Client: Which surface of the target, an HTH LytTR-type domain-containing protein from the Terrabacteria group, does this 88-residue minibinder cover?

Target: MVRSLQVLPVHLDGEIRLLPLRDVLYCCAEGGRTRVVTAQGDHLSRWPLRLLAERLERARFFRAHRAYLVNLEHVRSIIPWTRNAYSLALDGRAEVPLSKHRVKPLRRSLGW

Starting binder: QDDYEGLTKTQLFAILDIAQDAADNAEEETAKTRTPAEDRTIRRLKREIRRLKRELRRVRGDQPPRRLRRRIMRFKRRVIREINRIEQ

Modelled complex:
Amino acid sequence: MVRSLQVLPVHLDGEIRLLPLRDVLYCCAEGGRTRVVTAQGDHLSRWPLRLLAERLERARFFRAHRAYLVNLEHVRSIIPWTRNAYSLALDGRAEVPLSKHRVKPLRRSLGW
Amino acid sequence: QDDYEGLTKTQLFAILDIAQDAADNAEEETAKTRTPAEDRTIRRLKREIRRLKRELRRVRGDQPPRRLRRRIMRFKRRVIREINRIEQ
Repeated sequence: MVRSLQVLPVHLDGEIRLLPLRDVLYCCAEGGRTRVVTAQGDHLSRWPLRLLAERLERARFFRAHRAYLVNLEHVRSIIPWTRNAYSLALDGRAEVPLSKHRVKPLRRSLGW
Repeated sequence: QDDYEGLTKTQLFAILDIAQDAADNAEEETAKTRTPAEDRTIRRLKREIRRLKRELRRVRGDQPPRRLRRRIMRFKRRVIREINRIEQ
């Protein structure tokens, strides 16, 4: 049986770094590239956010906002701003926006 | 309080996007009950969002000036306060 390799390859200057998925808190768009935020620091991938979202489709990542892809395993709370506007609090004191069109899908997934 | 040191241009744009969502949601949900004063408040908030986004677009690099970061975070608190009041 092959061990499951739960890593995200990121193309950095001079290397391809393998980031354990459990360490990734969220990814956010930065120009045509993507900042991958982990507990140990940030990495700037050459891949646009859309492609990372596709690669992580079967993992527990959620497109919370057009610029943010969130690891649901690191979401600790849902912070209401107003009646139907929220942000997500993650491990590491990170806070990620939840766009209005993503509220219902996330509500169905998490049950609140 | 001064944990704004790490806020990037992308994060601040996202804060303004959620502020826009809050204003849009309130406008839709209170259409039948909203007073003219409350309507003016929503319009003012949306105008300020546009202004802040313009300033943020002019920022070179990833780290906006501290004063702009503070203005946007103060504005976030204002949006939350004003919209919750309208939705009451």

Consultant: Mostly strands and adjoining loops. Binder helix 1 crosses target Tyr68 and Pro97, and helices 1 and 3 both meet the target stretch from Trp81 to Asn84. Every structure and binding outcome here is computed, not measured.

Client: Each step mutates the parent sequence, the best binder so far, and only improvements carry forward. Glu29 in helix 1 salt-bridges target Arg83 and hydrogen-bonds target Asn84; Ile80 in helix 3 rests against target Trp81. Quick sanity check on p.Glu29Met with p.Ile80Asp: gain, loss, or wash?

Consultant: A large predicted loss, with no reliable bound arrangement. Removing a salt bridge or placing a charge against tryptophan could each be responsible.

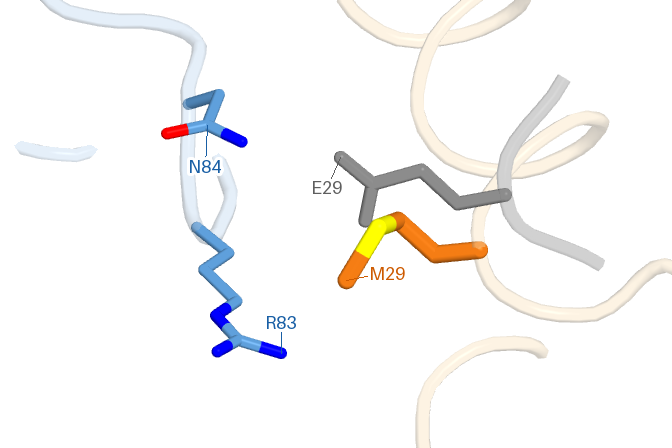
Binder p.Glu29Met, old side chain gray and new orange, with target Arg83 and Asn84 in blue. Each close-up shows one of several predicted models, with close polar atoms joined by dashes; the text goes by what most predictions agree on, which may be fewer bonds.

Client: Ile18 in helix 1 contacts target Trp81, Pro97 and Leu98, and binder Ile80 shares that tryptophan. Do p.Ile18Val and p.Ile80Tyr weaken binding?

Consultant: Yes, it is predicted to be far weaker. Valine keeps only target Pro97, while tyrosine still meets the tryptophan. Valine may underfill the site, or tyrosine crowd it.

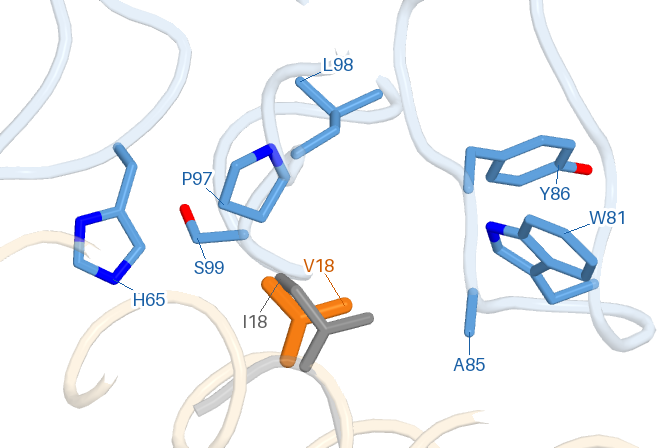
Binder p.Ile18Val with target Trp81, Pro97 and Leu98.

Client: Ile15, a turn from binder Ile18, also touches target Trp81. Characterise the effect of p.Ile15Phe with p.Ile18Asn.

Consultant: Very unfavourable: predicted binding suffers. Phenylalanine adds target Glu95 and Pro97, and asparagine bonds to target Tyr86's backbone, but the binder shifts and its Asn84 loses its contacts. Added bulk or buried polarity may spoil the fit.

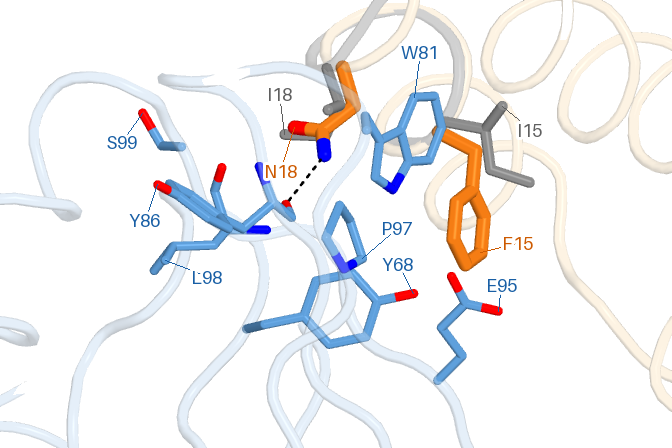
Binder p.Ile15Phe and p.Ile18Asn with target Trp81, Tyr86, Glu95 and Pro97.

Client: Phe13 in helix 1 has no steady partner; Glu87 in helix 3 lies against target Arg83, with hydrogen bonds involving the backbones. Are p.Phe13Leu and p.Glu87Asn a gain, loss, or wash?

Consultant: A predicted gain, and both enter the parent sequence. Leucine grazes target Tyr68, asparagine keeps the packing and a backbone bond, and binder Asp3 now bonds to target Arg93. The binder may seat better, though neither mutation can take sole credit.

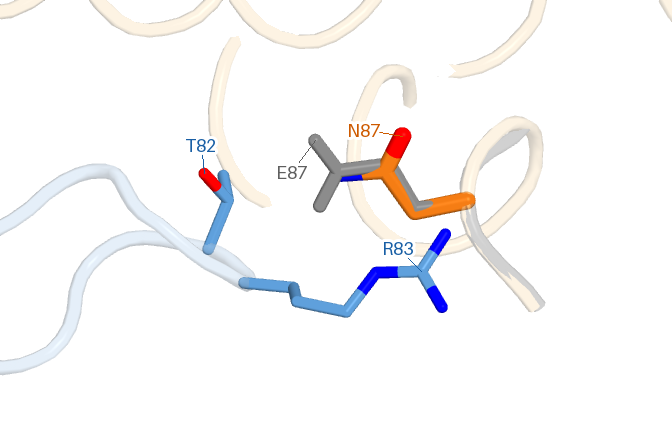
Binder p.Glu87Asn with target Thr82 and Arg83, the old binder overlaid on the new pose.

Client: Ala19 in helix 1 skims target Trp81; Lys76 in helix 3 lies along that ring and salt-bridges target Glu95. Do p.Ala19Arg and p.Lys76Leu weaken binding?

Consultant: Yes, greatly, in the prediction, and no convincing complex forms. Leucine cannot keep the salt bridge, and arginine may crowd the ring.

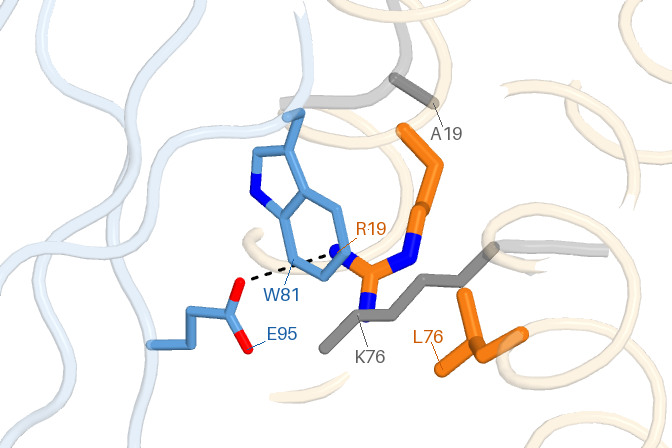
Binder p.Ala19Arg and p.Lys76Leu with target Trp81 and Glu95.

Client: In helix 1, Asp17 now hydrogen-bonds target Tyr68, and Asp21 target His65. Characterise p.Asp17Phe with p.Asp21Asn.

Consultant: Unfavourable: modelled binding suffers. Phenylalanine leans on the tyrosine and asparagine only brushes the histidine. Losing those hydrogen bonds may contribute.

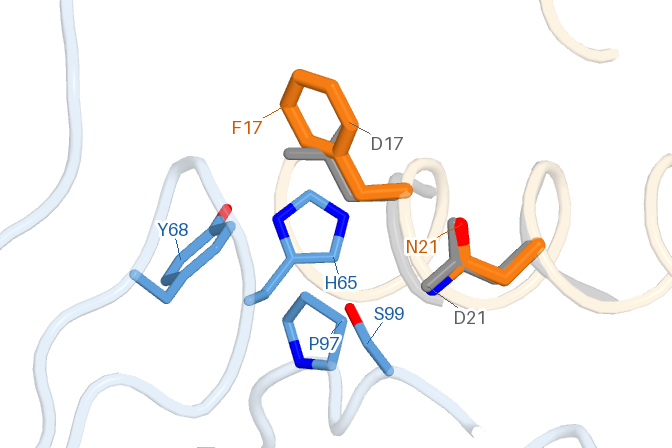
Binder p.Asp17Phe and p.Asp21Asn with target His65 and Tyr68.

Client: Asn25 and Glu29 in helix 1 both hydrogen-bond target Asn84, and the glutamate pairs with target Arg83. Gain, loss, or wash for p.Asn25Gln with p.Glu29Tyr?

Consultant: A large computed loss. Both new residues settle against the arginine and the binder moves, suggesting that packing poorly replaces this polar network.

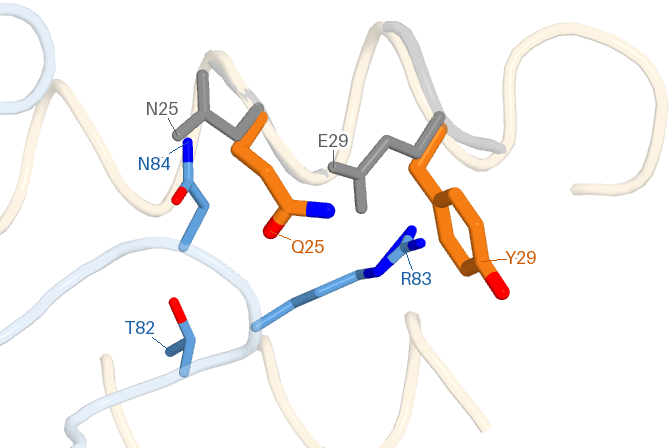
Binder p.Asn25Gln and p.Glu29Tyr with target Arg83 and Asn84, the old binder overlaid on the new pose.

Client: Ala22 in helix 1 just reaches target Thr82 and Ala85; binder Asn87 holds target Arg83. Do p.Ala22Tyr and p.Asn87Trp make a weaker binder?

Consultant: Yes, a much weaker one is predicted. Tyrosine bonds to target Thr82 and both rings contact target Ala85, but binder Glu29 loses its salt bridge and binder Asn25 its hydrogen bond. Bulk probably displaces existing contacts.

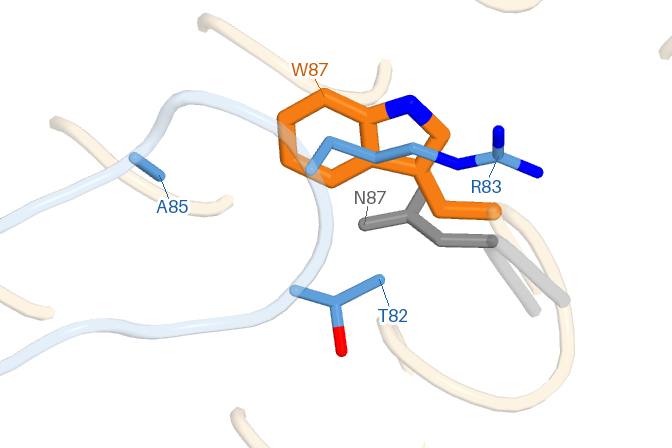
Binder p.Asn87Trp with target Thr82, Arg83 and Ala85.

Client: The backbone of binder loop residue Glu5 bonds to target Arg93, and binder Ile80 meets target Trp81. Characterise p.Glu5Tyr with p.Ile80Leu.

Consultant: Unfavourable: predicted binding falls. Tyrosine finds no lasting partner, while leucine stays on the tryptophan. The lost bond or altered branching could explain it.

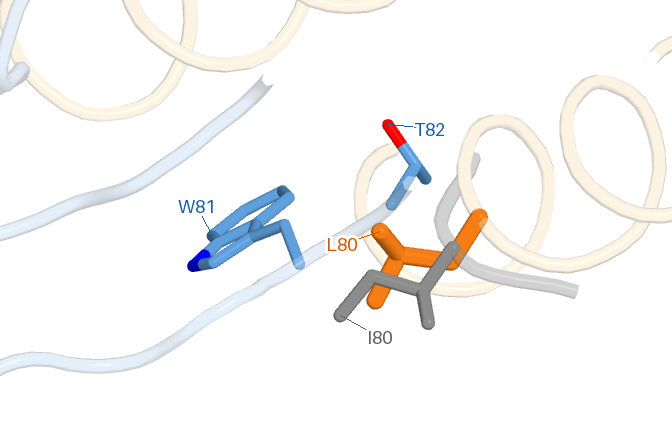
Binder p.Ile80Leu with target Trp81 and Thr82.

Client: Thr10 in helix 1 touches target Arg35 and hydrogen-bonds target Asp42; binder Lys76 pairs with target Glu95. Quick check on p.Thr10Leu with p.Lys76Glu: gain, loss, or wash?

Consultant: A heavy predicted loss, leaving the binder's placement uncertain. Leucine lacks threonine's hydroxyl, and the facing glutamates probably repel.

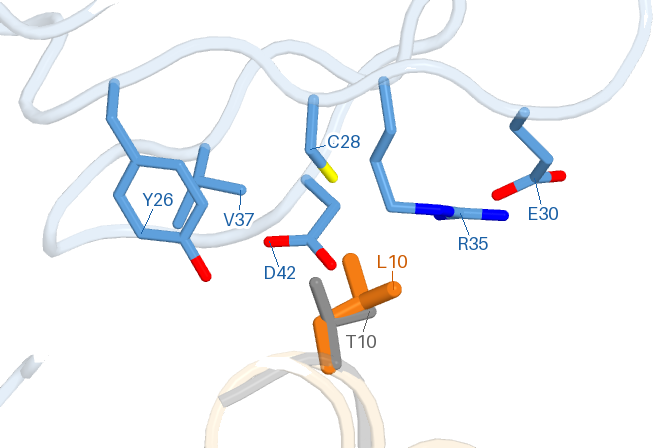
Binder p.Thr10Leu overlaid on the earlier pose, with target Arg35 and Asp42.

Client: Binder loop residue Leu7 grazes target Arg93, and binder Lys76 spans target Trp81 and Glu95. Do p.Leu7Phe and p.Lys76Arg weaken binding?

Consultant: No, predicted binding is about unchanged, so the parent sequence stays. Both keep the old contacts; arginine apparently offers the same long, positively charged reach.

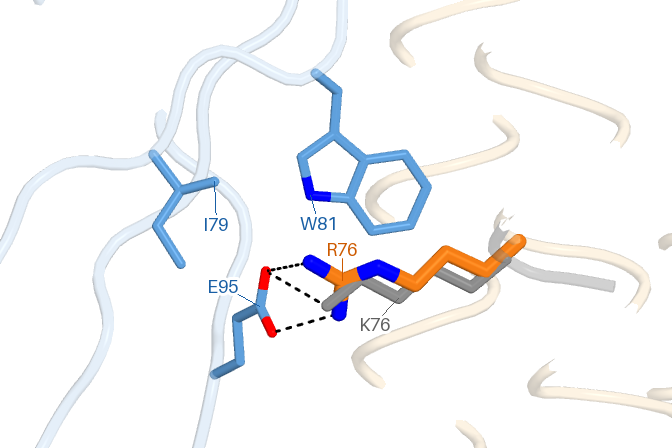
Binder p.Lys76Arg with target Trp81 and Glu95.

Client: Binder Glu29 and Lys76 pair with target Arg83 and Glu95, respectively. Characterise p.Glu29Arg with p.Lys76Glu.

Consultant: Strongly unfavourable in the prediction, with no dependable bound structure. Both salt bridges would become like-charge pairs, so repulsion is likely.

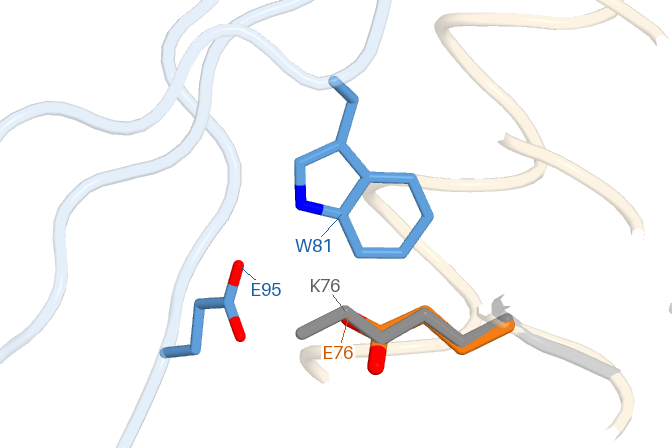
Binder p.Lys76Glu overlaid on the earlier pose, with target Trp81 and Glu95.

Client: Binder loop residue Asp2 has no stable contact; binder Ile18 nestles among target Trp81, Ser87, Glu95, Val96 and Pro97. Gain, loss, or wash for p.Asp2Glu with p.Ile18Lys?

Consultant: A large modelled loss. Lysine salt-bridges target Glu95 but leaves target Val96, and binder Asp3, Thr10 and Gln11 lose hydrogen bonds. Burying a charge probably costs more than the bridge returns.

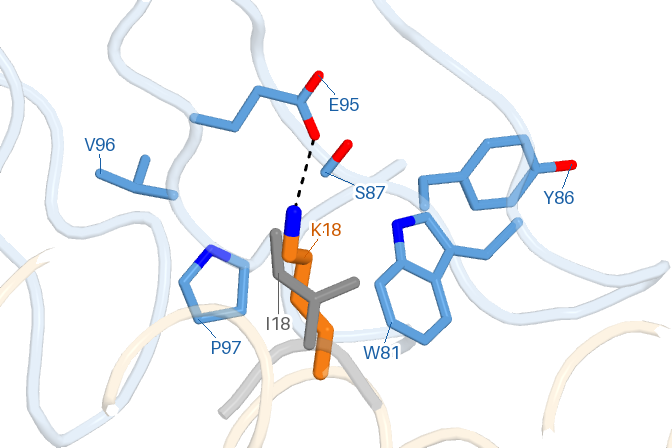
Binder p.Ile18Lys with target Trp81, Glu95, Val96 and Pro97.

Client: Binder Thr10 contacts target Arg35 and Asp42, and binder Ala19 brushes target Trp81. Do p.Thr10Gln and p.Ala19Leu weaken binding?

Consultant: Yes, weaker binding is expected. Leucine packs against the tryptophan, but glutamine only skims target Ala29 and Tyr68. Losing threonine's contacts may outweigh gains further along the helix.

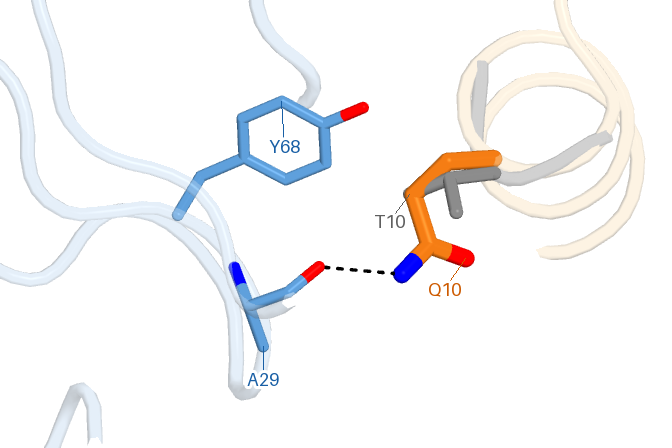
Binder p.Thr10Gln with target Ala29 and Tyr68, the old binder overlaid on the new pose.

Client: Binder Asp21 bonds to target His65, and binder Asn87 to target Arg83. Characterise p.Asp21Val with p.Asn87Leu.

Consultant: Favourable: predicted binding improves, and both join the parent sequence. Valine lightly touches target His65, Pro97, Leu98 and Ser99; leucine preserves the packing and backbone bond. The contacts hardly explain the gain, though nonpolar side chains may shed water more cheaply here.

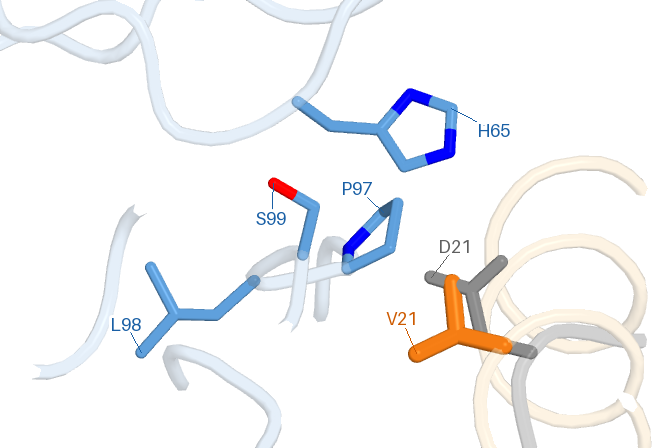
Binder p.Asp21Val with target His65, Pro97, Leu98 and Ser99.

Client: Binder loop residue Tyr4 grazes target Arg93, as binder Ala22 does target Ala85. Are p.Tyr4Arg and p.Ala22Leu a gain, loss, or wash?

Consultant: A large predicted loss. Arginine has no steady partner. Leucine presses on target Trp81, Thr82 and Ala85, while binder Val79 and Asn84 lose their hold, suggesting it wedges helix 3 away.

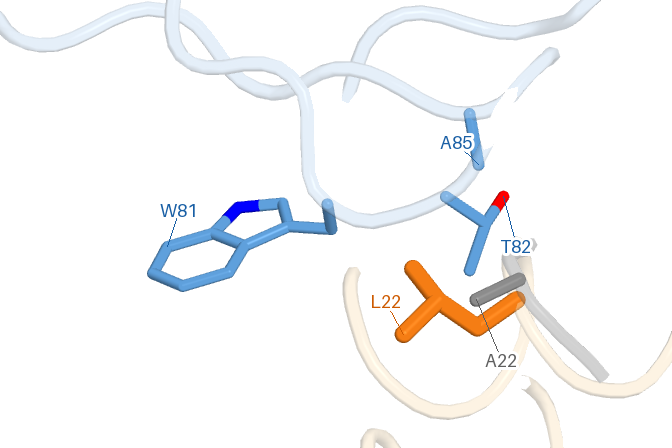
Binder p.Ala22Leu with target Trp81, Thr82 and Ala85.

Client: Binder Asp17 bonds to target Tyr68 and touches target Pro97; binder Lys76 meets target Trp81 and Glu95. Do p.Asp17Ser and p.Lys76Met weaken binding?

Consultant: Yes, computed binding is weaker. Serine keeps the proline and methionine the tryptophan, so the missing hydrogen bond and salt bridge are plausible causes.

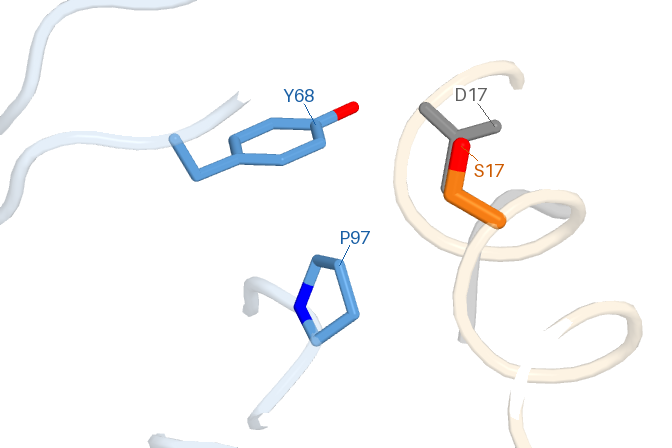
Binder p.Asp17Ser with target Tyr68 and Pro97.

Client: With binder Asp17 on target Tyr68 and binder Ile18 against target Trp81 and Pro97, characterise p.Asp17Glu with p.Ile18Arg.

Consultant: Very unfavourable: predicted binding drops sharply. Glutamate loses the tyrosine hydrogen bond. Arginine keeps the packing and bonds to target Ser87 and Glu95, but binder Glu29 switches from target Arg83 to target Lys100. Buried charge may again be costly.

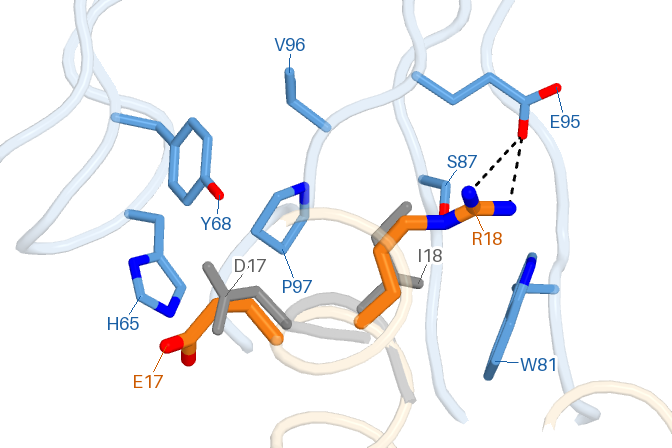
Binder p.Asp17Glu and p.Ile18Arg with target Tyr68, Trp81, Ser87 and Glu95.

Client: Binder loop residue Asp3 now only brushes target Arg93; Glu28 in helix 1 salt-bridges target Lys100. Gain, loss, or wash for p.Asp3Glu with p.Glu28Lys?

Consultant: A predicted wash, so neither is kept. Glutamate still brushes the arginine, which binder Leu7 now lies against. The salt bridge disappears, suggesting it is dispensable or compensated.

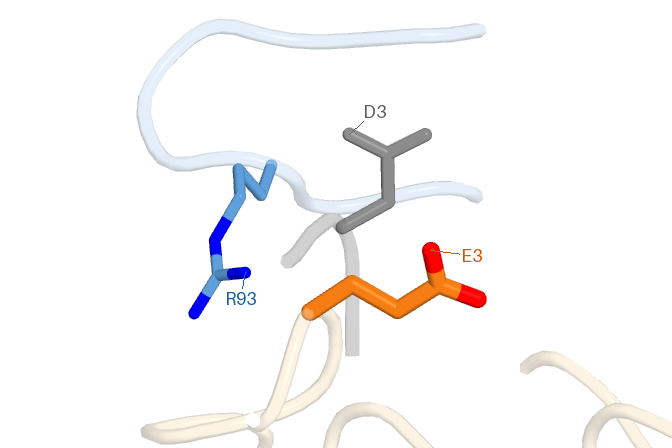
Binder p.Asp3Glu with target Arg93.

Client: Which design is best overall?

Consultant: The one carrying p.Phe13Leu, p.Asp21Val and p.Glu87Leu relative to the start. It is predicted to bind far better, with a confidently modelled interface.

Final binder: QDDYEGLTKTQLLAILDIAQVAADNAEEETAKTRTPAEDRTIRRLKREIRRLKRELRRVRGDQPPRRLRRRIMRFKRRVIREINRILQ

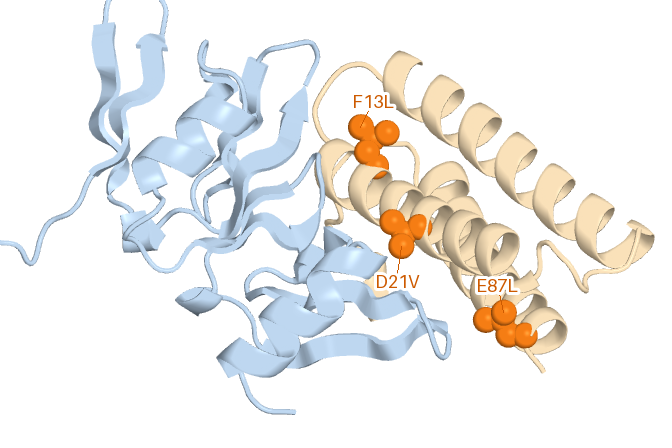
The final complex, target pale blue and binder pale orange, with side chains changed from the start as orange spheres.

Client: What does this target want from a binder?

Consultant: The predictions favour a snug nonpolar centre: binder Ile18 against target Trp81 and Pro97, with binder Val79 and Ile80 on the same tryptophan. Around it they favour lysine or arginine at binder position 76 for target Glu95, binder Thr10's hydroxyl for target Asp42, binder Asp17 for target Tyr68, and binder Asn25 and Glu29 for the target's Arg83–Asn84 loop. Aliphatic side chains suit binder positions 13, 21 and 87, and position 22 seems best kept small.

They disfavour charged or polar residues at binder position 18, bulk at 22, and reversed charges at 29 and 76. Because the mutations come in pairs, each preference is an inference, but new contacts repeatedly fail to help when established ones are lost.